Target, a DUF2188 domain-containing protein from Cellulomonadaceae: MVQVHTVYEAYTWRNMVDGLQQGTPWTSRTTAVAEGRAIAIELACEHSVHDVDGSVLERRDYGAAEPGVWPGAMRYTA

Starting nanobody (both chains are numbered sequentially): EVQLVESGGGTVQPGGSLRLSCEVSGTFLFIARMGWDRQAPGKQRELVATIGSLGKKNYADSVKGRFAISRDKDKNTVYLEMNNLKPEDTAVYYCDVEYLYDDSGEFEDSWGQGTQVTVSS

This is the structural model for those sequences.
Amino acid sequence: MVQVHTVYEAYTWRNMVDGLQQGTPWTSRTTAVAEGRAIAIELACEHSVHDVDGSVLERRDYGAAEPGVWPGAMRYTA
Amino acid sequence: EVQLVESGGGTVQPGGSLRLSCEVSGTFLFIARMGWDRQAPGKQRELVATIGSLGKKNYADSVKGRFAISRDKDKNTVYLEMNNLKPEDTAVYYCDVEYLYDDSGEFEDSWGQGTQVTVSS
């Protein structure tokens, strides 16, 4: 099962998918978490945020999104 | 904030092809998703295609197999190749982008002014 893990490694926050870093190493946890959320939404999978000690700070499953509907569709200003 | 520059619209006959382009410039930390919407007269704006930061593509059922979205990561440019065009594809097509401007954690949305695509004999 594909999952996105936002973790702290080598003095940066980064996103791991299937053991591979995706995106950018960030010094800001907030920025890395936002990137991880966007990737998890894209992949329709779970996003877990891990603290420096390995504990899980938050977890959210984006796999419930309806097929064929862009998850951000409600953000359009038409 | 970002600026979007769209190009490639026009008028073609049924069965024809067009390629739309949209270049994104300005200040941002990263672009999470790019895409294309369209709105035909008297209809609701609808999502046509999206491409995420890892390159996963999504298409509206009405365009699958005929349209192809792609992205040039080095130039922050998104393309929509439209083939086998039909009269029902006639609409204003909007480039859109979802991005993070700063370390607030809040995504922002922007879209272009739109480009007209007309399919008529």

The structures here were modeled, so every effect on binding is a prediction and not a measurement.

## Candidate 1: E98D, D109Q

The CDR3 swaps E98D and D109Q left computed binding about level. The shorter acid at 98 kept the salt bridge to target R75, and Q109 lay against that arginine as D109 had. With these contacts preserved, little had changed, and the starting design remained the current lead.

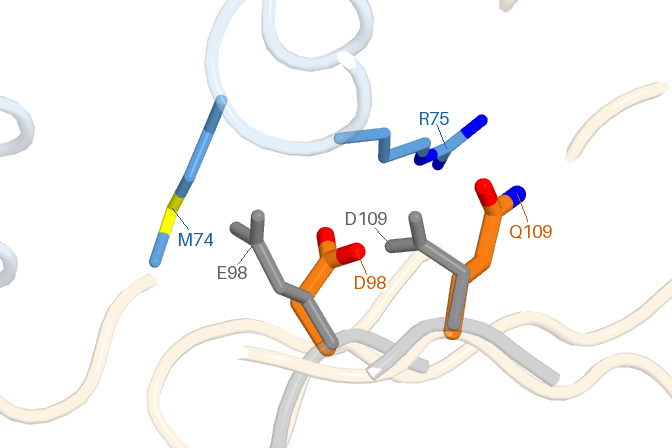
E98D and D109Q beside target M74 and R75, with old side chains gray, new ones orange and target residues blue. Here and below, any dashes link polar atoms that lie close in one sampled model; a bond that most other predictions lack is treated as absent in the text.

## Candidate 2: S53L

With S53L in CDR2, computed binding went up. Serine had hydrogen-bonded to E42, on a target helix, through both its backbone and its side chain. Leucine kept only the backbone bond, so the hydroxyl was apparently dispensable. It made no new steady contact, leaving the gain unexplained. This candidate became the current lead.

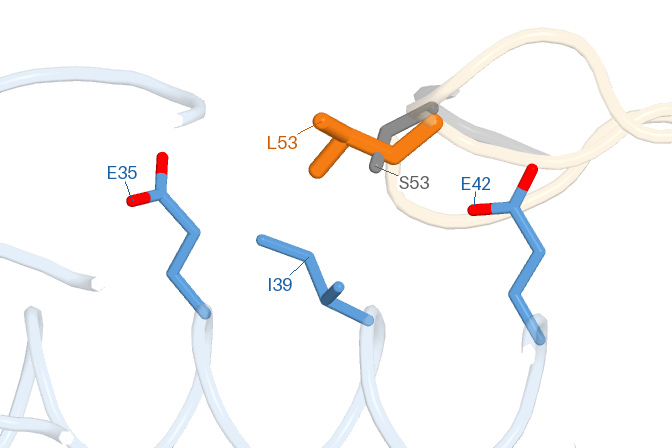
S53L near target E35, I39 and E42.

## Candidate 3: G52F, E98G

Pairing G52F in CDR2 with E98G in CDR3 was predicted to leave the stability of the complex about the same. Binder G52 had only grazed target E42, whereas phenylalanine pressed against both E42 and W70. Glycine at 98 gave up a contact with target M74, the nanobody shifted, and its L47 and T50 came off W70. Gains and losses may have canceled, and neither swap was kept.

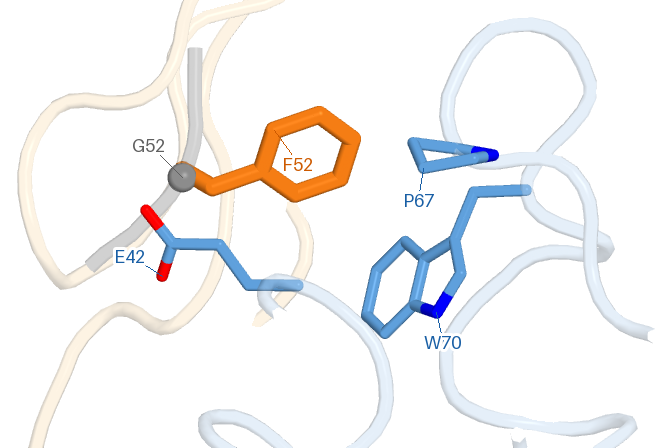
G52F with target E42, P67 and W70.

## Candidate 4: L54G, S104V

Computed binding went down sharply with L54G in CDR2 and S104V in CDR3. Binder L54 had nestled among target Q22, I39, E42 and L43, but glycine retained only the backbone hydrogen bond to E42. V104 lost serine's faint touch on target T30. The nanobody also moved, breaking the bond from its G105 backbone to target R37. Emptying the partly hydrophobic site at 54 was the likelier cause, though the swaps were not separated.

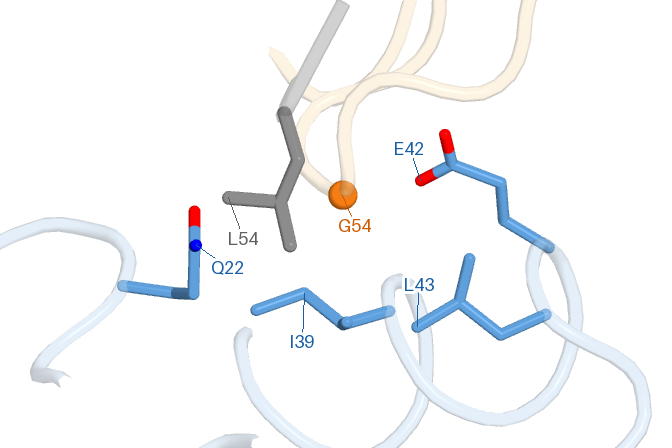
L54G among target Q22, I39, E42 and L43.

## Candidate 5: R33G, L53S, E108Y

Together, R33G in CDR1, L53S in CDR2 and E108Y in CDR3 were predicted to destabilize the complex. Binder R33 had brushed target I41, W70 and M74, while glycine brushed only W70. Position 108 made no lasting contact before or after. S53 recovered its side-chain hydrogen bond to target E42, but this reversed the favorable swap of candidate 2 and probably contributed to the decline.

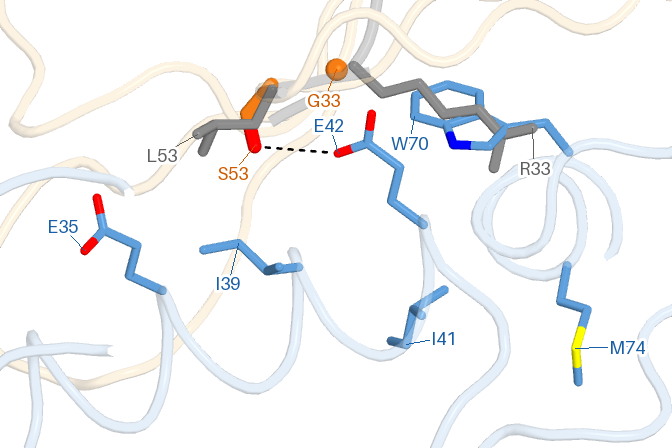
L53S and R33G with target E35, I39, I41, E42, W70 and M74.

## Candidate 6: F30W, L54F

F30W in CDR1 and L54F in CDR2 sent computed binding far down. Binder F30 had rested on target W26, A34 and E35, and L54 had occupied the site beside target I39 and L43. The model could not place the new nanobody reliably, so its contacts were unknown. One or both larger rings may have been too bulky.

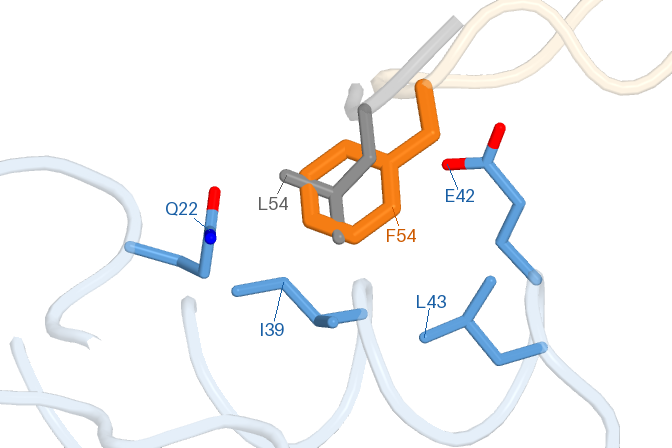
L54F with target Q22, I39, E42 and L43.

## Candidate 7: R33S, L53S, E108T

Computed binding went down with R33S, L53S and E108T. Serine at 33 lost arginine's light contacts, T108 stayed clear of the target, and S53 again bonded to target E42. As in candidate 5, the return to serine at 53 was a plausible culprit: an extra hydrogen bond need not pay when both partners could bond to water instead. Candidate 2 remained the current lead.

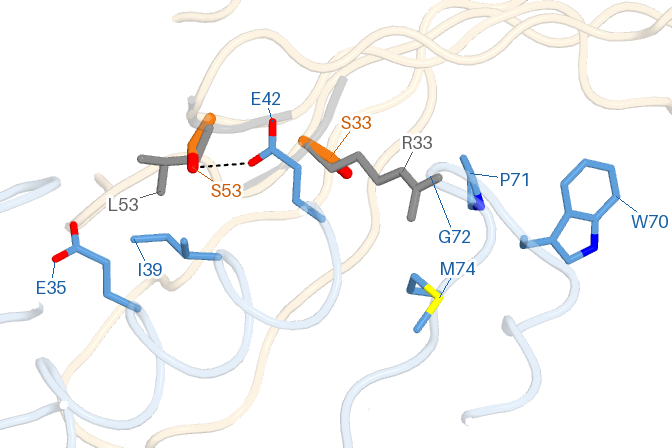
L53S and R33S with target E35, I39, E42, W70, P71, G72 and M74.

## Candidate 8: L54V

L54V alone made no real difference to computed binding. Valine reached the same target residues as leucine, Q22, I39, E42 and L43, and kept the backbone bond to E42. The site evidently accepted a somewhat smaller aliphatic side chain, but leucine was retained.

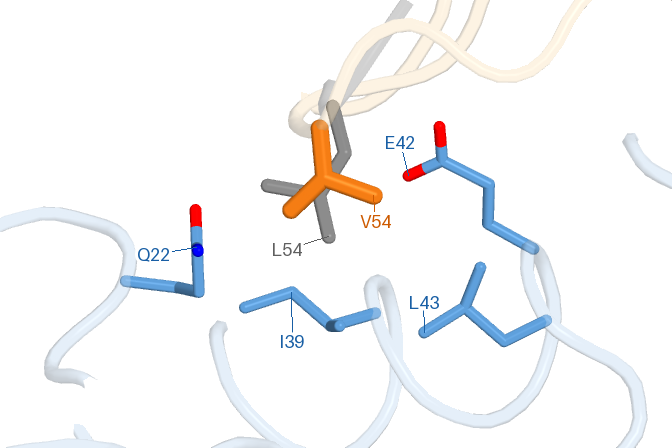
L54V among target Q22, I39, E42 and L43.

## Candidate 9: D103G, S104P, F107W

The CDR3 swaps D103G, S104P and F107W were predicted to destabilize the complex. Glycine lost aspartate's glancing contacts with target S28, T30 and T31, while proline settled against T30. Binder F107 had covered target A34 and A38, whose small side chains leave room for a ring; tryptophan kept A34 but traded A38 for W70. The nanobody shifted and its G105 lost the bond to target R37. Either a reshaped loop or the larger ring could have been responsible.

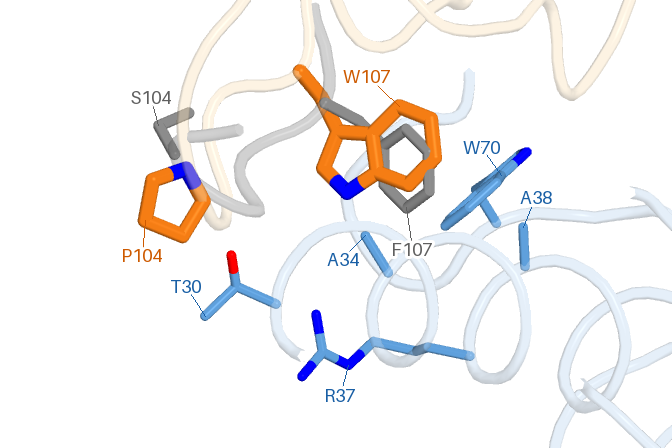
F107W and S104P with target T30, A34, R37, A38 and W70.

## Candidate 10: R33V, S104N, D109E

R33V, S104N and D109E were together predicted to stabilize the complex. Valine sat against target W70, which arginine had only skimmed, and N104 stayed at the fringe of target T30. Binder D109 had formed a salt bridge with target R75 in the current lead, but E109 left it and lightly touched W70 and M74. Binder E98 also gained contact with target G72. Nonpolar packing on the tryptophan was a reasonable explanation, although no swap was isolated. All three were carried forward.

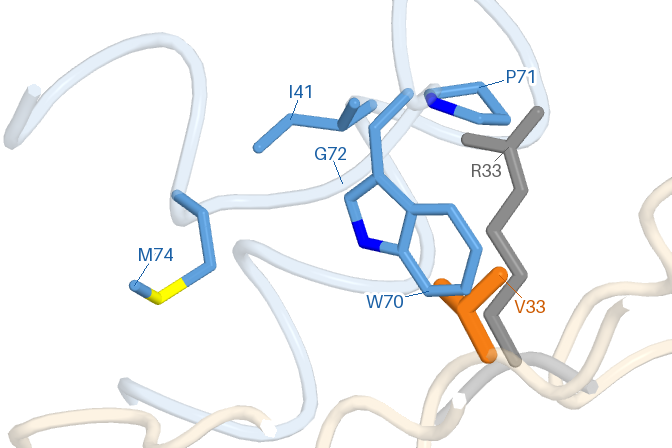
R33V with target I41, W70, P71, G72 and M74.

## Candidate 11: L29M, F30G

After the CDR1 swaps L29M and F30G, computed binding went down. Methionine lay on target W26 as leucine had. Glycine, however, lost phenylalanine's contacts with target W26 and E35, and binder L100 came away from target T31. The missing ring seemed the more likely cause, and candidate 10 remained the current lead.

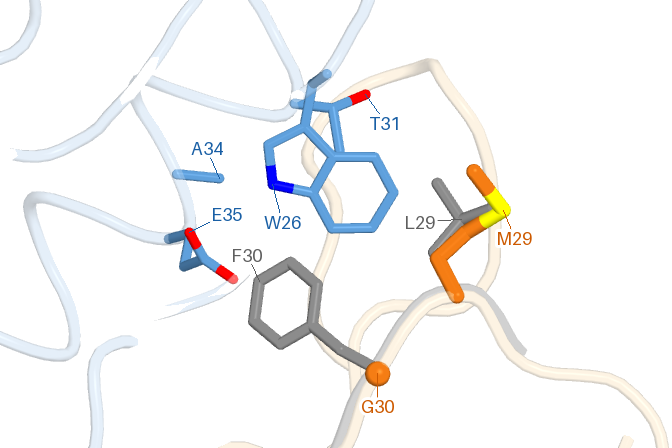
L29M and F30G with target W26, T31, A34 and E35.

## Candidate 12: D96A

Computed binding held steady with D96A, at the base of CDR3. Alanine touched target W70 just as aspartate had, suggesting that this contact did not depend on the charge. The swap was not kept.

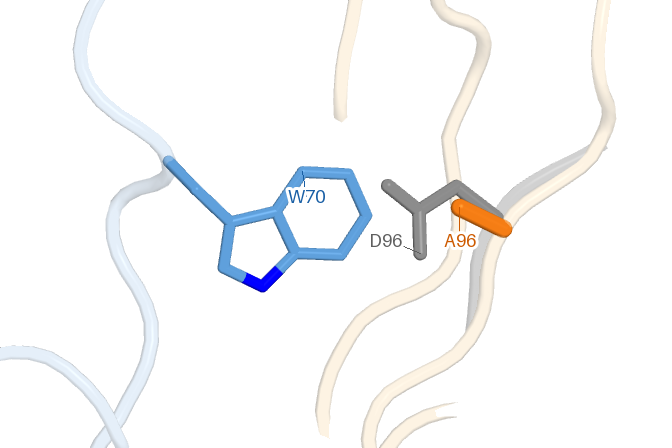
D96A beside target W70.

## Candidate 13: G52R, F107R

G52R and F107R were predicted to destabilize the complex severely. R52 leaned on target E42 without forming a salt bridge. Binder F107 had been lying on target A34 and A73, whereas arginine only grazed M74. The nanobody shifted, and its E98 left target G72. A charged side chain was probably a poor substitute for a ring against alanines, though either swap could have driven the loss.

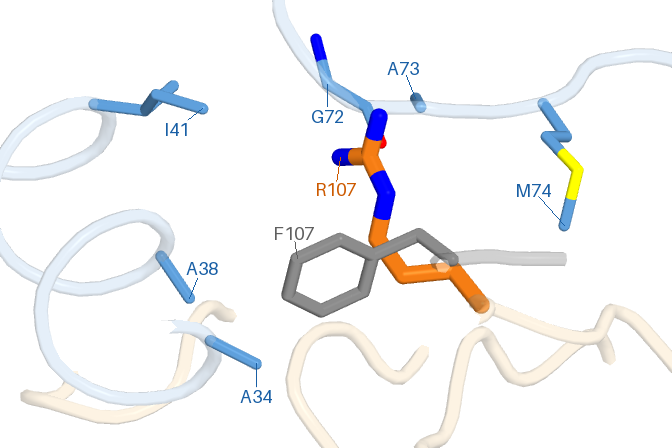
F107R with target A34, A38, I41, G72, A73 and M74.

## Candidate 14: L54T, F107L

Computed binding went down when L54T was combined with F107L. Threonine added a hydrogen bond to target E42 but lost contact with I39, which the similarly shaped, nonpolar valine had kept. Leucine at 107 gave up target A34 and A73 and scarcely reached A38. Both swaps thinned the hydrophobic packing, which the new bond apparently could not offset.

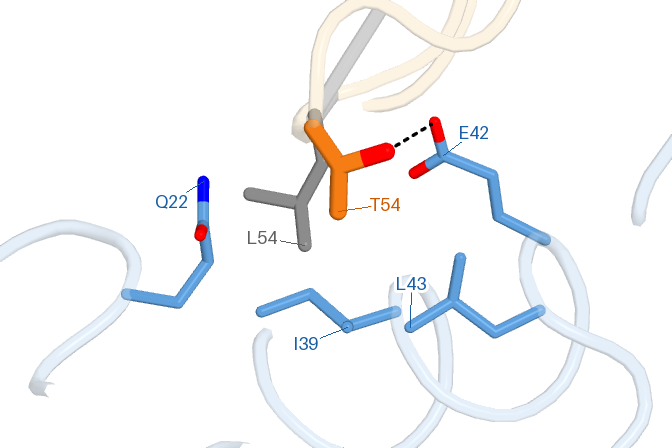
L54T among target Q22, I39, E42 and L43.

## Candidate 15: G52T

G52T by itself drove computed binding steeply down. Where glycine had hardly met target E42, threonine packed against it and formed a hydrogen bond, so the contacts did not explain the loss. Size alone was an incomplete answer, since phenylalanine had been tolerated alongside E98G in a shifted pose. Threonine's branch near the backbone, or its hydroxyl, may have suited this spot poorly.

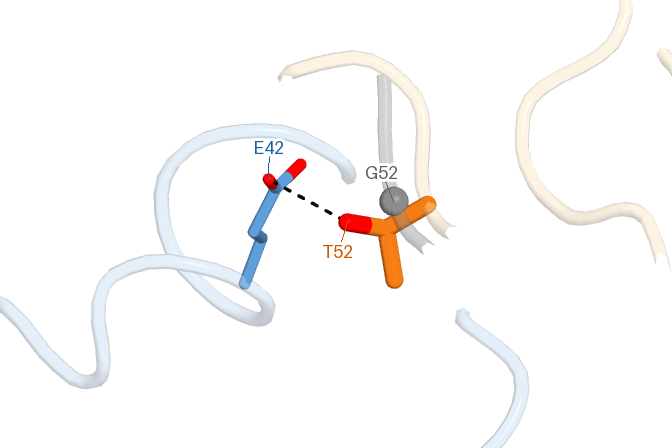
G52T beside target E42.

## Candidate 16: D96I

The swap D96I was predicted to be roughly neutral. Isoleucine, like aspartate and alanine, rested against target W70, so more hydrophobic bulk here brought no evident benefit. Candidate 10 was still the current lead.

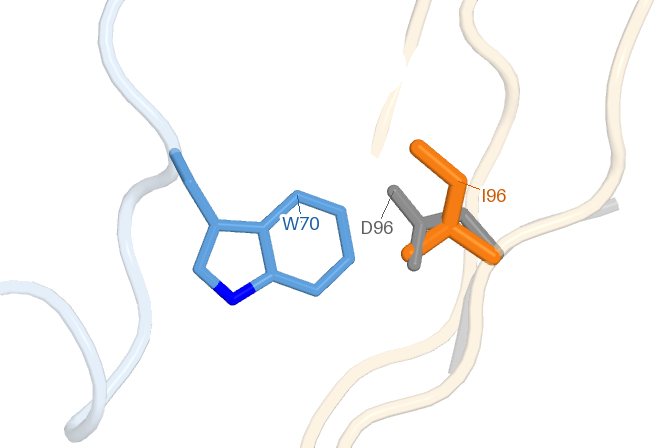
D96I beside target W70.

## Candidate 17: E106V, E109M

With E106V and E109M in CDR3, computed binding went up. Position 106 had no steady target contact in either form. Methionine packed against target W70 and M74, which glutamate had only brushed, and binder F30 and E98 picked up target A34 and A73, respectively. A flexible nonpolar side chain plausibly suited this surface, though removing the charge at 106 may also have helped. This became the current lead.

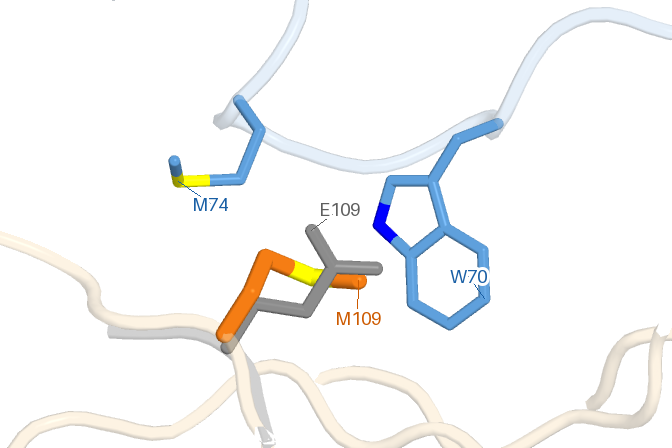
E109M with target W70 and M74.

## Candidate 18: V33R, E98L, M109H

The combination of V33R, E98L and M109H was predicted to destabilize the complex. R33 exchanged valine's packing on target W70 for a hydrogen bond to the backbone of target G68. Binder E98 had bonded to target W70 and to the backbone of A73 and M74; leucine still touched W70 and M74 but could not make those bonds. H109 left W70 and M74 to pair its backbone with target R75 and T77. The nanobody shifted, pulling its framework L47 off target G68, V69 and W70. The new bonds apparently did not repay the disruption around W70.

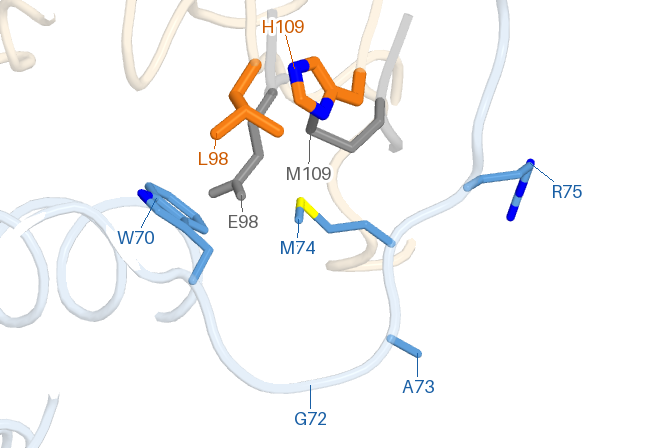
E98L and M109H with target W70, G72, A73, M74 and R75.

## The overall result

Candidate 17 was the best design, with a confidently modeled interface and computed binding far above that of the start. Relative to the start, it carried R33V, S53L, S104N, E106V and D109M.

Final sequence: EVQLVESGGGTVQPGGSLRLSCEVSGTFLFIAVMGWDRQAPGKQRELVATIGLLGKKNYADSVKGRFAISRDKDKNTVYLEMNNLKPEDTAVYYCDVEYLYDDNGVFEMSWGQGTQVTVSS

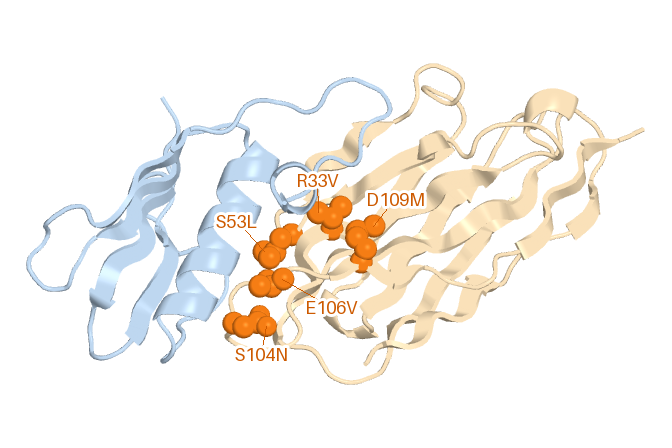
The final complex, with the target pale blue, the binder pale orange and side chains that differ from the start as orange spheres.

## What this target wants

The predictions favored nonpolar cover around target W70 and M74, supplied by binder V33, L47 and M109, with T50 alongside. Within that patch, E98 hydrogen-bonded to W70 and the nearby target backbone in the final model. Position 96 accepted aspartate, alanine or isoleucine, and the salt bridges to target R75 proved dispensable.

At target E42, the favored CDR2 arrangement used backbone hydrogen bonds from positions 53 to 56, with glycine at 52 and leucine at 53. Position 54 did best with leucine or valine against target I39 and L43. Phenylalanine was favored at binder position 30, against target W26, and at 107, over target A34, A38 and A73, although changes at those positions always came with other swaps.

The predictions argued against threonine at 52 and serine at 53, despite their extra hydrogen bonds to target E42. With less certainty, they also argued against stripping, enlarging or adding polarity to the side chains at 30, 54 and 107.